The target is a DUF6265 domain-containing protein from Pseudoxanthomonas. Its binding site spans several strands and their neighboring loops, mixing charged side chains with aromatic and aliphatic ones. The binder is a nanobody. All structures and outcomes here are computed predictions, not measurements of binding.

Target sequence: MKRLATFFLAVSTTWMATSASANDLDWLAGHWCGQRGKTFSEETWMAPRGGLLIGMHRDTRDGRAAGFEFMRIAQQDGRWVLLAQPGGGAVTAFPAQSVAQDRVVFANPAHDFPKRVIYSRSDADTLHARVDDGRDDGKALEWTWRRDCDAPPSP

Starting nanobody: QVQLVESGGGLVQPGGSLRLSCAASGFTFNNYVMNWVRQPPGKGLEWVSAIWNNGFFTYYADSVEGRFTIIRDNDKKMVYLQMTSLKTEDTAVYYCARVPHGSYPFWELLPDPEGQGTQVTVSS

The two are predicted to dock like this:
Amino acid sequence: MKRLATFFLAVSTTWMATSASANDLDWLAGHWCGQRGKTFSEETWMAPRGGLLIGMHRDTRDGRAAGFEFMRIAQQDGRWVLLAQPGGGAVTAFPAQSVAQDRVVFANPAHDFPKRVIYSRSDADTLHARVDDGRDDGKALEWTWRRDCDAPPSP
Amino acid sequence: QVQLVESGGGLVQPGGSLRLSCAASGFTFNNYVMNWVRQPPGKGLEWVSAIWNNGFFTYYADSVEGRFTIIRDNDKKMVYLQMTSLKTEDTAVYYCARVPHGSYPFWELLPDPEGQGTQVTVSS
């Protein structure tokens, strides 16, 4: 039993149920990247098809691999769910809390950290990503990525 | 309850070596990136080192790279910091700390200590 409703008897949570549409996340597709300090981060998302997006994240630091993650966003019972596998390991599910034209909020309040994974687009070539502790003014990590940016040279 | 118990500190001369240990309990150890952070006298916390849950990647602050080695033993739920070529500026209380696993840069989130720490004093 993976439902975090386990600390609720049969409690109904006040989740904002978000109905998925076939083209909700078209804007996420592409190769997104950027430098942050010594770390170059990149995320690639396949275009949505059949209720599924497949993605991956890679960090490089000083020209060497520094981390990775496999990800999916799938429609489950009419709702988008982010399925995250840091390092290719165990799946953590983040159901969509809200879906808007240029923004999606995935949330799992029972997860230690992050509790939210947020993508937003400010223009056709700029993607913002944020992970946080569920509070707008709390502990957070943020990225601003460009579409198809140049990777730094290998050492 | 979560417990992180640091040990292995002491007084050492410049150029010396120490091995710090961190015993972890009360959480699923293999789901966390483990870190060392330190607090020099009269200063705030600073990040020292990190190791992925599976040990594949290790990270070091510029000030310790080449001198310190982070190691984890997932079967024993232990993290170690092998310190060599110690300098007086390495004097601090050392803490281990945990960050949920991910590919994110964990030094930007500077994890909070949860244990008592272990004192390292480097002086002649």
């Amino acid at each position: 039993m993976k439902r975090l409703a386990t600390f609720f008897l049969a409690v109904s949570t006040t989740w904002m149920a978000t109905s998925a549409s076939a083209n909700d996340l078209d804007w996420l597709a592409g190769h997104w990247c950027g430098q942050r300090g010594k770390t170059f981060s990149e995320e690639t998302w396949m275009a949505p098809r059949g209720g599924l997006l497949i993605g991956m994240h890679r960090d490089t630091r000083d020209g060497r691999a520094a981390g990775f993650e496999f990800m999916r966003i799938a429609q489950q019972d009419g709702r988008w769910v982010l399925l995250a596998q840091p390092g290719g390991g165990a799946v953590t599910a983040f159901p969509a809390q809200s879906v808007a034209q240029d923004r999606v909020v995935f949330a799992n309040p029972a997860h230690d950290f992050p509790k939210r994974v947020i993508y937003s687009r400010s223009d056709a070539d700029t993607l913002h990503a944020r992970v946080d502790d569920g509070r707008d003014d709390g502990k957070a990590l943020e990225w601003t990525w460009r579409r198809d940016c140049d990777a730094p040279p290998s050492p | 309850q979560v417990q992180l118990v640091e040990s292995g500190g002491g007084l050492v001369q410049p150029g010396g070596s120490l091995r710090l240990s961190c015993a972890a309990s009360g959480f699923t150890f293999n789901n966390y990136v483990m870190n060392w952070v330190r607090q020099p006298p009269g200063k705030g916390l600073e990040w020292v080192s990190a190791i992925w849950n599976n040990g594949f990647f290790t990270y070091y602050a510029d000030s310790v790279e080449g001198r310190f080695t982070i190691i984890r033993d997932n079967d024993k739920k232990m993290v170690y910091l092998q310190m060599t070529s110690l300098k007086t500026e390495d004097t601090a209380v050392y803490y281990c700390a945990r960050v949920p696993h991910g590919s994110y840069p964990f030094w930007e989130l500077l994890p909070d200590p949860e244990g008592q720490g272990t004192q390292v004093t480097v002086s002649s």

Every mutation is in the nanobody, and each trial is made from, and compared with, the best design so far.

The first trial combines P100S and L110P. P100 rests against target D112 and F113, while L110 has no consistent partner. The variant is predicted to bind more weakly and is set aside. It cannot be placed reliably on the target. Removing one proline and adding another may reshape the nanobody's long loop.

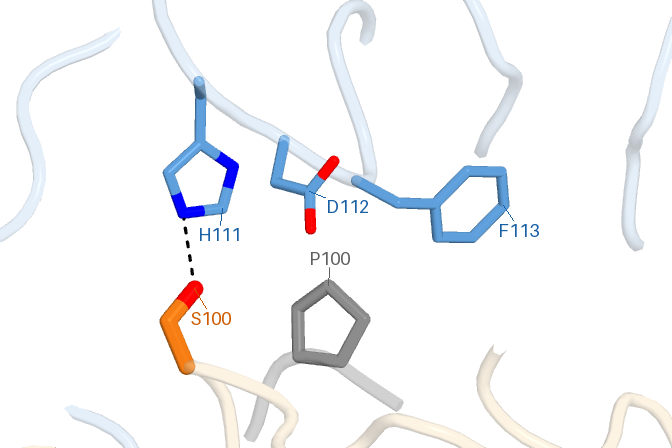
P100S beside target H111, D112 and F113, with the old side chain gray, the new one orange and target residues blue. Throughout, dashed lines are the polar contacts of just the one model drawn; the description keeps to bonds found in a majority of the models.

Next come Y32E and Y59P. Y32 hydrogen-bonds to target D112, and Y59 to the backbone of target A66. Predicted binding is reduced, and no dependable complex emerges. Glutamate may repel D112, and proline lacks the tyrosine hydroxyl and fits poorly in strands, so either could be responsible.

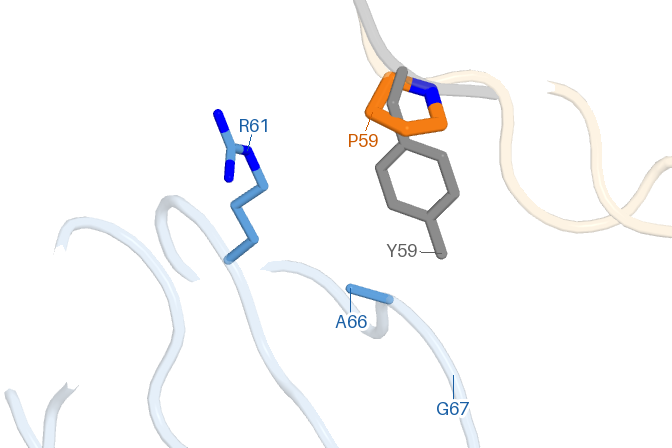
Y59P near target R61, A66 and G67, with the variant laid onto the earlier design's pose.

Y32A and E108K alter the partner of target D112 and a glutamate that forms a salt bridge with target R36. This variant is expected to be a much weaker binder. Its position is uncertain, but it plausibly loses a hydrogen bond and brings two positive charges together.

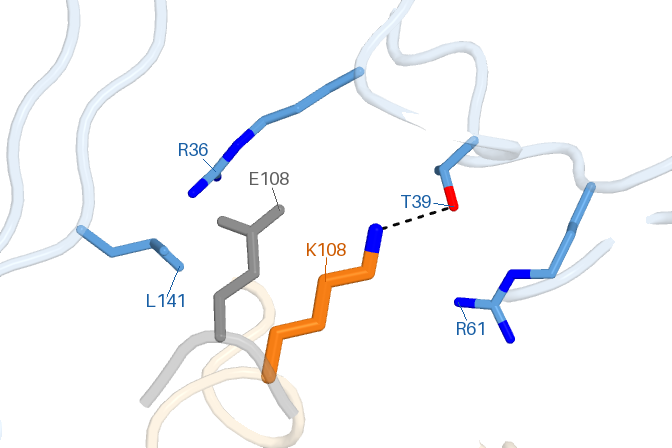
E108K with target R36, T39, R61 and L141.

The fourth trial pairs F56E with S103L. F56 makes no lasting contact, and S103 only grazes target H57, D59, F68 and E69. Predicted binding is greatly improved, and both mutations are carried forward. L103 lies against target H57, D59, G67 and F68, while E56 just brushes F68. Nearby, nanobody P105 gains target L141 as Y104 leaves target W143. Leucine probably fills space that serine leaves open, although the glutamate may share the credit.

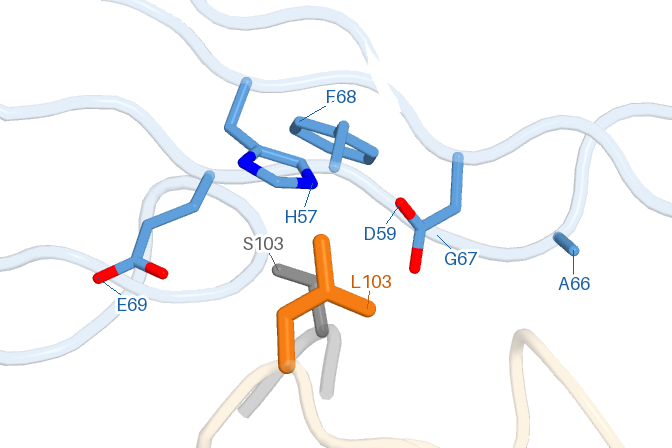
S103L among target H57, D59, G67, F68 and E69.

L103S restores that serine, while W107S replaces a tryptophan lying against target R61. The pair underperforms badly in silico and yields no trustworthy binding geometry. Two small polar side chains presumably cannot bury the surface that leucine and tryptophan cover.

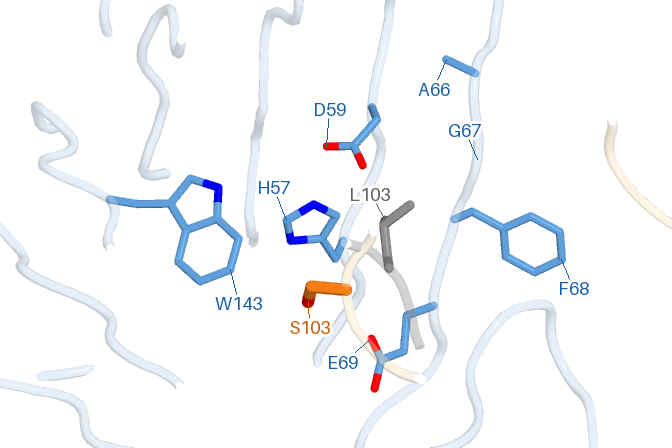
L103S with target H57, D59, G67, F68 and W143.

F57Y adds a hydroxyl to a ring that lies along target A65 through F68. The variant is predicted to bind more tightly and becomes the best design so far. Tyrosine touches the same residues as phenylalanine, so the contacts do not explain the gain.

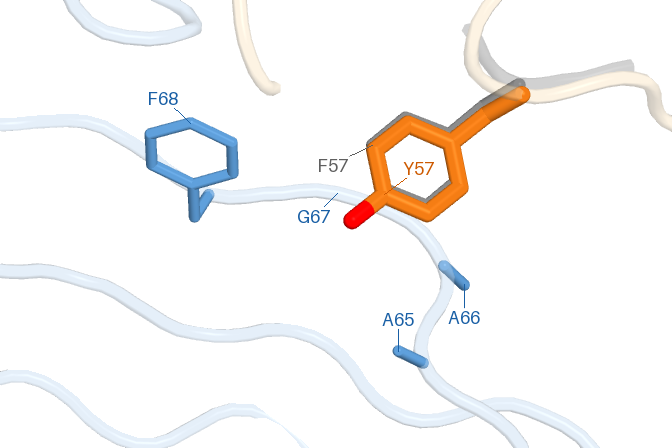
F57Y alongside target A65, A66, G67 and F68.

E56D shortens the side chain that brushes target F68, and Y57F removes the hydroxyl from the ring beside it. Together they are predicted to weaken binding sharply. D56 has no stable contact, F57 no longer meets target A66, and nanobody L103 loses target G67 and F68. The loss exceeds what undoing F57Y should cost, suggesting that the shorter acid contributes.

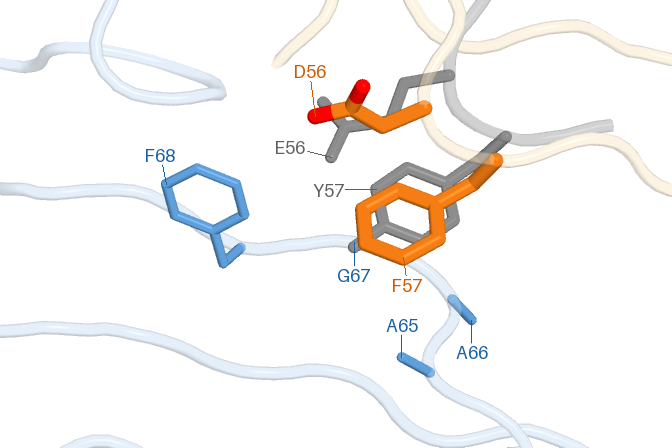
Y57F and E56D near target A65 through F68.

Y32L and L103V change the hydrogen-bond partner of target D112 and the leucine seated among target H57, D59 and G67 through E69. Predicted binding is greatly reduced, with no reliable placement. Leucine at 32 cannot supply the hydroxyl's bond, and valine at 103 may be too short for its patch.

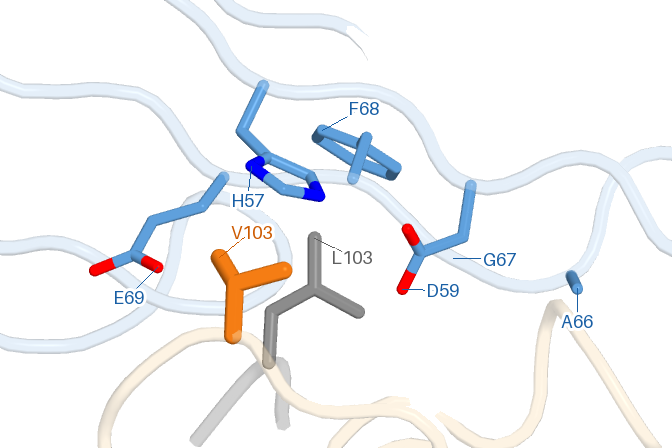
L103V amid target H57, D59, G67, F68 and E69.

Y57P puts proline in place of the ring covering target A65 through F68. The result is expected to be a far weaker binder, and its contacts cannot be assigned with confidence. Proline probably both removes a broad contact surface and distorts the local backbone.

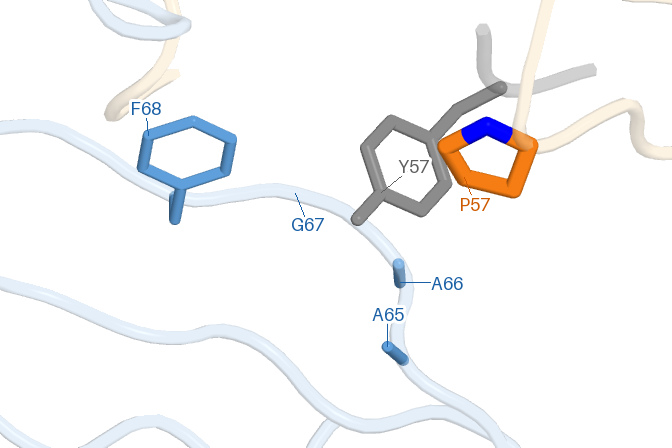
Y57P facing target A65 through F68.

The tenth trial joins Y57F, on that same stretch, with P100S, at the proline touching target D112 and F113. The variant is predicted to bind much more weakly. F57 keeps the ring's contacts and S100 hydrogen-bonds to target H111, but nanobody Y32 loses its bond to D112. That rearrangement may add to the cost of reverting position 57.

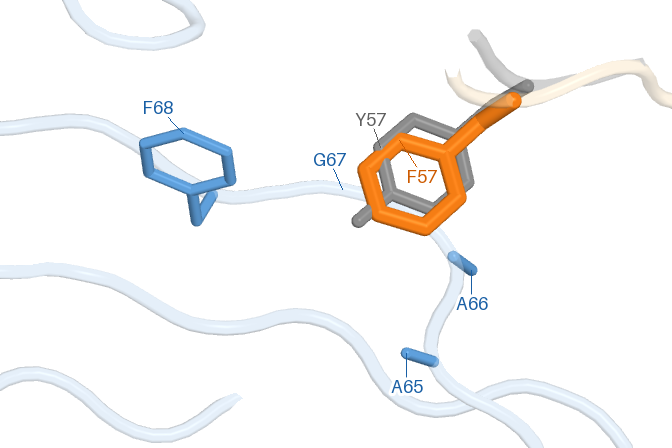
Y57F next to target A65, A66, G67 and F68.

P100W alone exchanges the proline against target D112 and F113 for tryptophan. It underperforms by a wide margin in silico. W100 reaches target P86, T92, F94, H111 and P114, and nanobody R98 forms a salt bridge with D112, but the Y32 hydrogen bond is again lost. The bulky ring seems to force a different local fit, for which its wider contacts do not compensate.

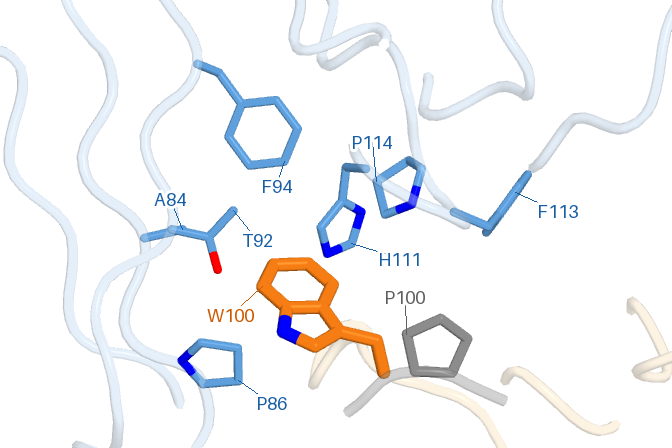
P100W among target P86, T92, F94, H111, F113 and P114.

H101W and L103N replace a histidine touching target P86 and the leucine on the patch around target H57 and F68. Predicted binding is reduced. W101 contacts target P86 and G87 and hydrogen-bonds to the P86 backbone. N103 leaves the patch for target D112 and F113, and nanobody E65 approaches the like-charged target D62. Uncovering the patch is a plausible cause, though the two mutations are not separated.

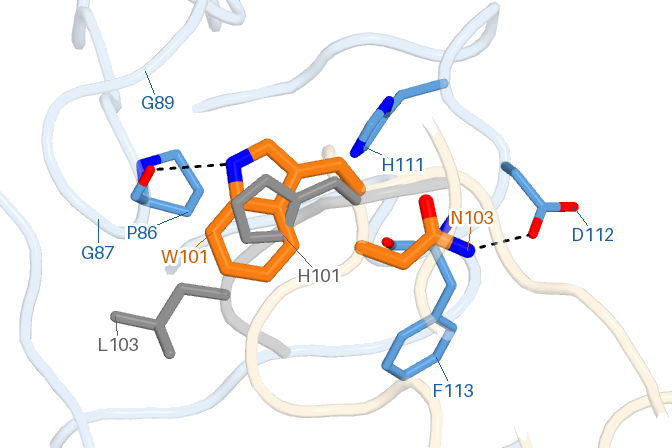
L103N and H101W with target P86, G87, D112 and F113, the old binder laid onto the new pose.

V33D changes a valine with no regular target contact, and is accompanied by P100S at the proline against target D112 and F113. The variant is expected to be a much stronger binder, and both mutations are kept. D33 also lacks a regular partner, and S100 only skims target H111 through F113. However, nanobody V99 now meets F113, H101 hydrogen-bonds to the backbone of target P86, and Y32 keeps its bond. Since P100S also appears in two losing variants, the gain probably depends on D33, perhaps through an indirect effect on loop shape.

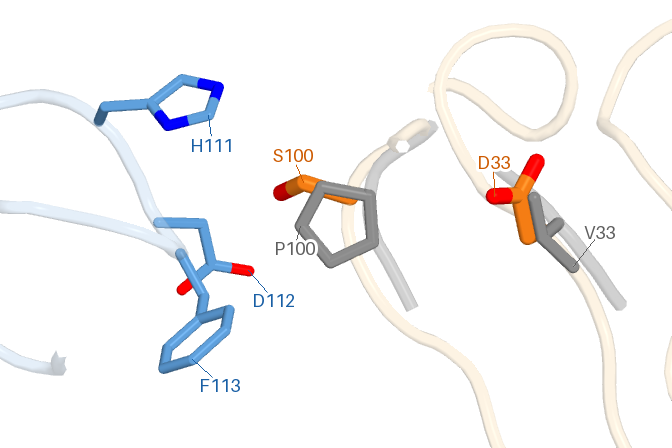
P100S and V33D with target H111, D112 and F113.

S100R places a long, positive side chain where serine skims target H111 through F113. Predicted binding is essentially unchanged, so serine stays. R100 leans on H111 and forms a salt bridge with D112, but nanobody V99 loses F113 and P105 loses target R36. The gains and losses may simply cancel.

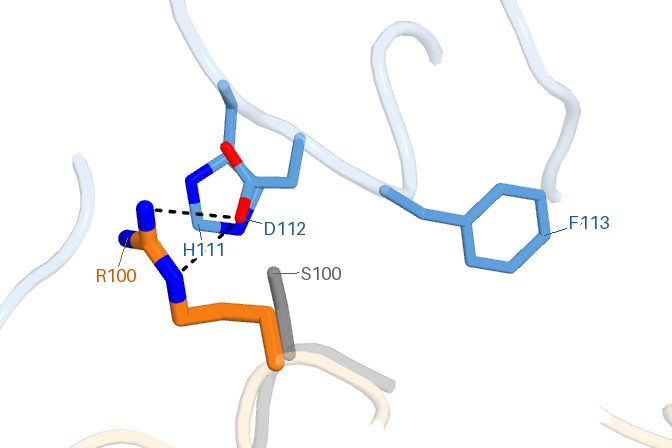
S100R beside target H111, D112 and F113.

Another trial makes L109F and P111R. L109 sits against target F113, K139 and L141, with a backbone hydrogen bond to K139, which P111 touches only lightly. The mutations are predicted to weaken binding and are not kept. F109 retains those neighbors without the hydrogen bond. Target D112 pairs with nanobody R111 and S100 instead of Y32, while V99 and Y104 lose target F113 and P114, respectively. The new salt bridge apparently does not repay these disturbances.

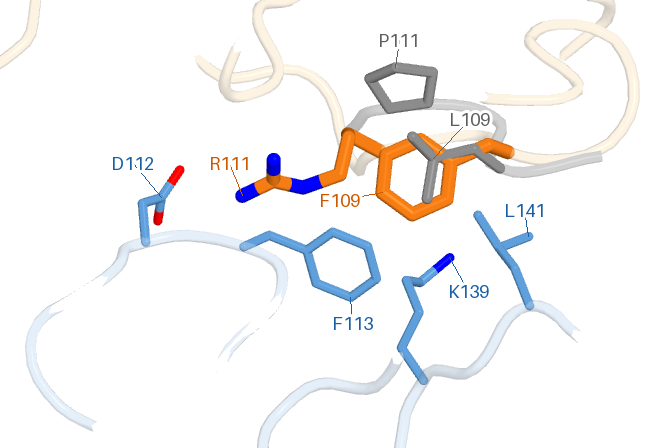
L109F and P111R with target D112, F113, K139 and L141.

The best design overall comes from the thirteenth trial and carries V33D, F56E, F57Y, P100S and S103L. It is predicted to bind far more tightly than the starting nanobody, and its interface is modelled with confidence.

Final nanobody: QVQLVESGGGLVQPGGSLRLSCAASGFTFNNYDMNWVRQPPGKGLEWVSAIWNNGEYTYYADSVEGRFTIIRDNDKKMVYLQMTSLKTEDTAVYYCARVSHGLYPFWELLPDPEGQGTQVTVSS

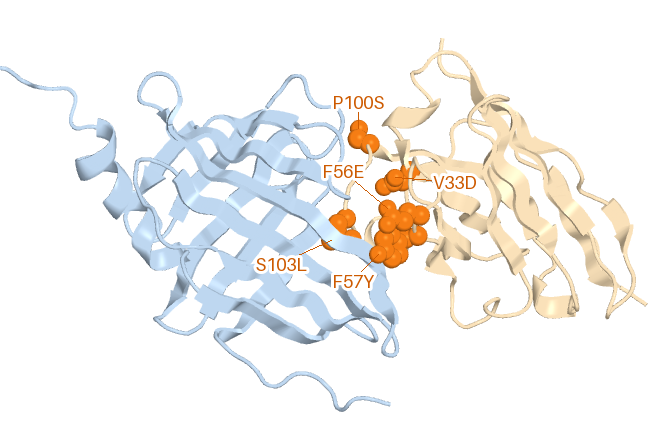
The whole final complex, with the target pale blue, the binder pale orange and side chains that differ from the start as orange spheres.

Along the target's strands, the predictions favor an aromatic ring at nanobody position 57, preferably tyrosine, to cover target A65 through F68. They also favor leucine at 103 against target H57, D59, G67 and F68, and glutamate at 56, although neither position is varied alone. Around this center, nanobody W52 meets target G67, F68 and G87, Y59 bonds to the backbone of target A66, and W107 lies against target R61. Nanobody D62 and E108 supply negative charges for target K38 and R36.

At the target's loops, the favored arrangement has nanobody Y32 hydrogen-bonded to target D112 and H101 to the backbone of target P86. The hydrophobic surfaces of nanobody V99, Y104, P105 and L109 gather around target F113 and L141. Position 100 suits serine or arginine when aspartate occupies 33.

The predictions argue against proline at 57 and tryptophan at 100. With less certainty, because the evidence comes from paired mutations, they also disfavor small or polar residues at 103, replacing Y32 or W107, reversing the charge at 108, and prolines at 59 or 110. New bonds near target D112 bring no predicted gain in any variant where they come at the expense of Y32.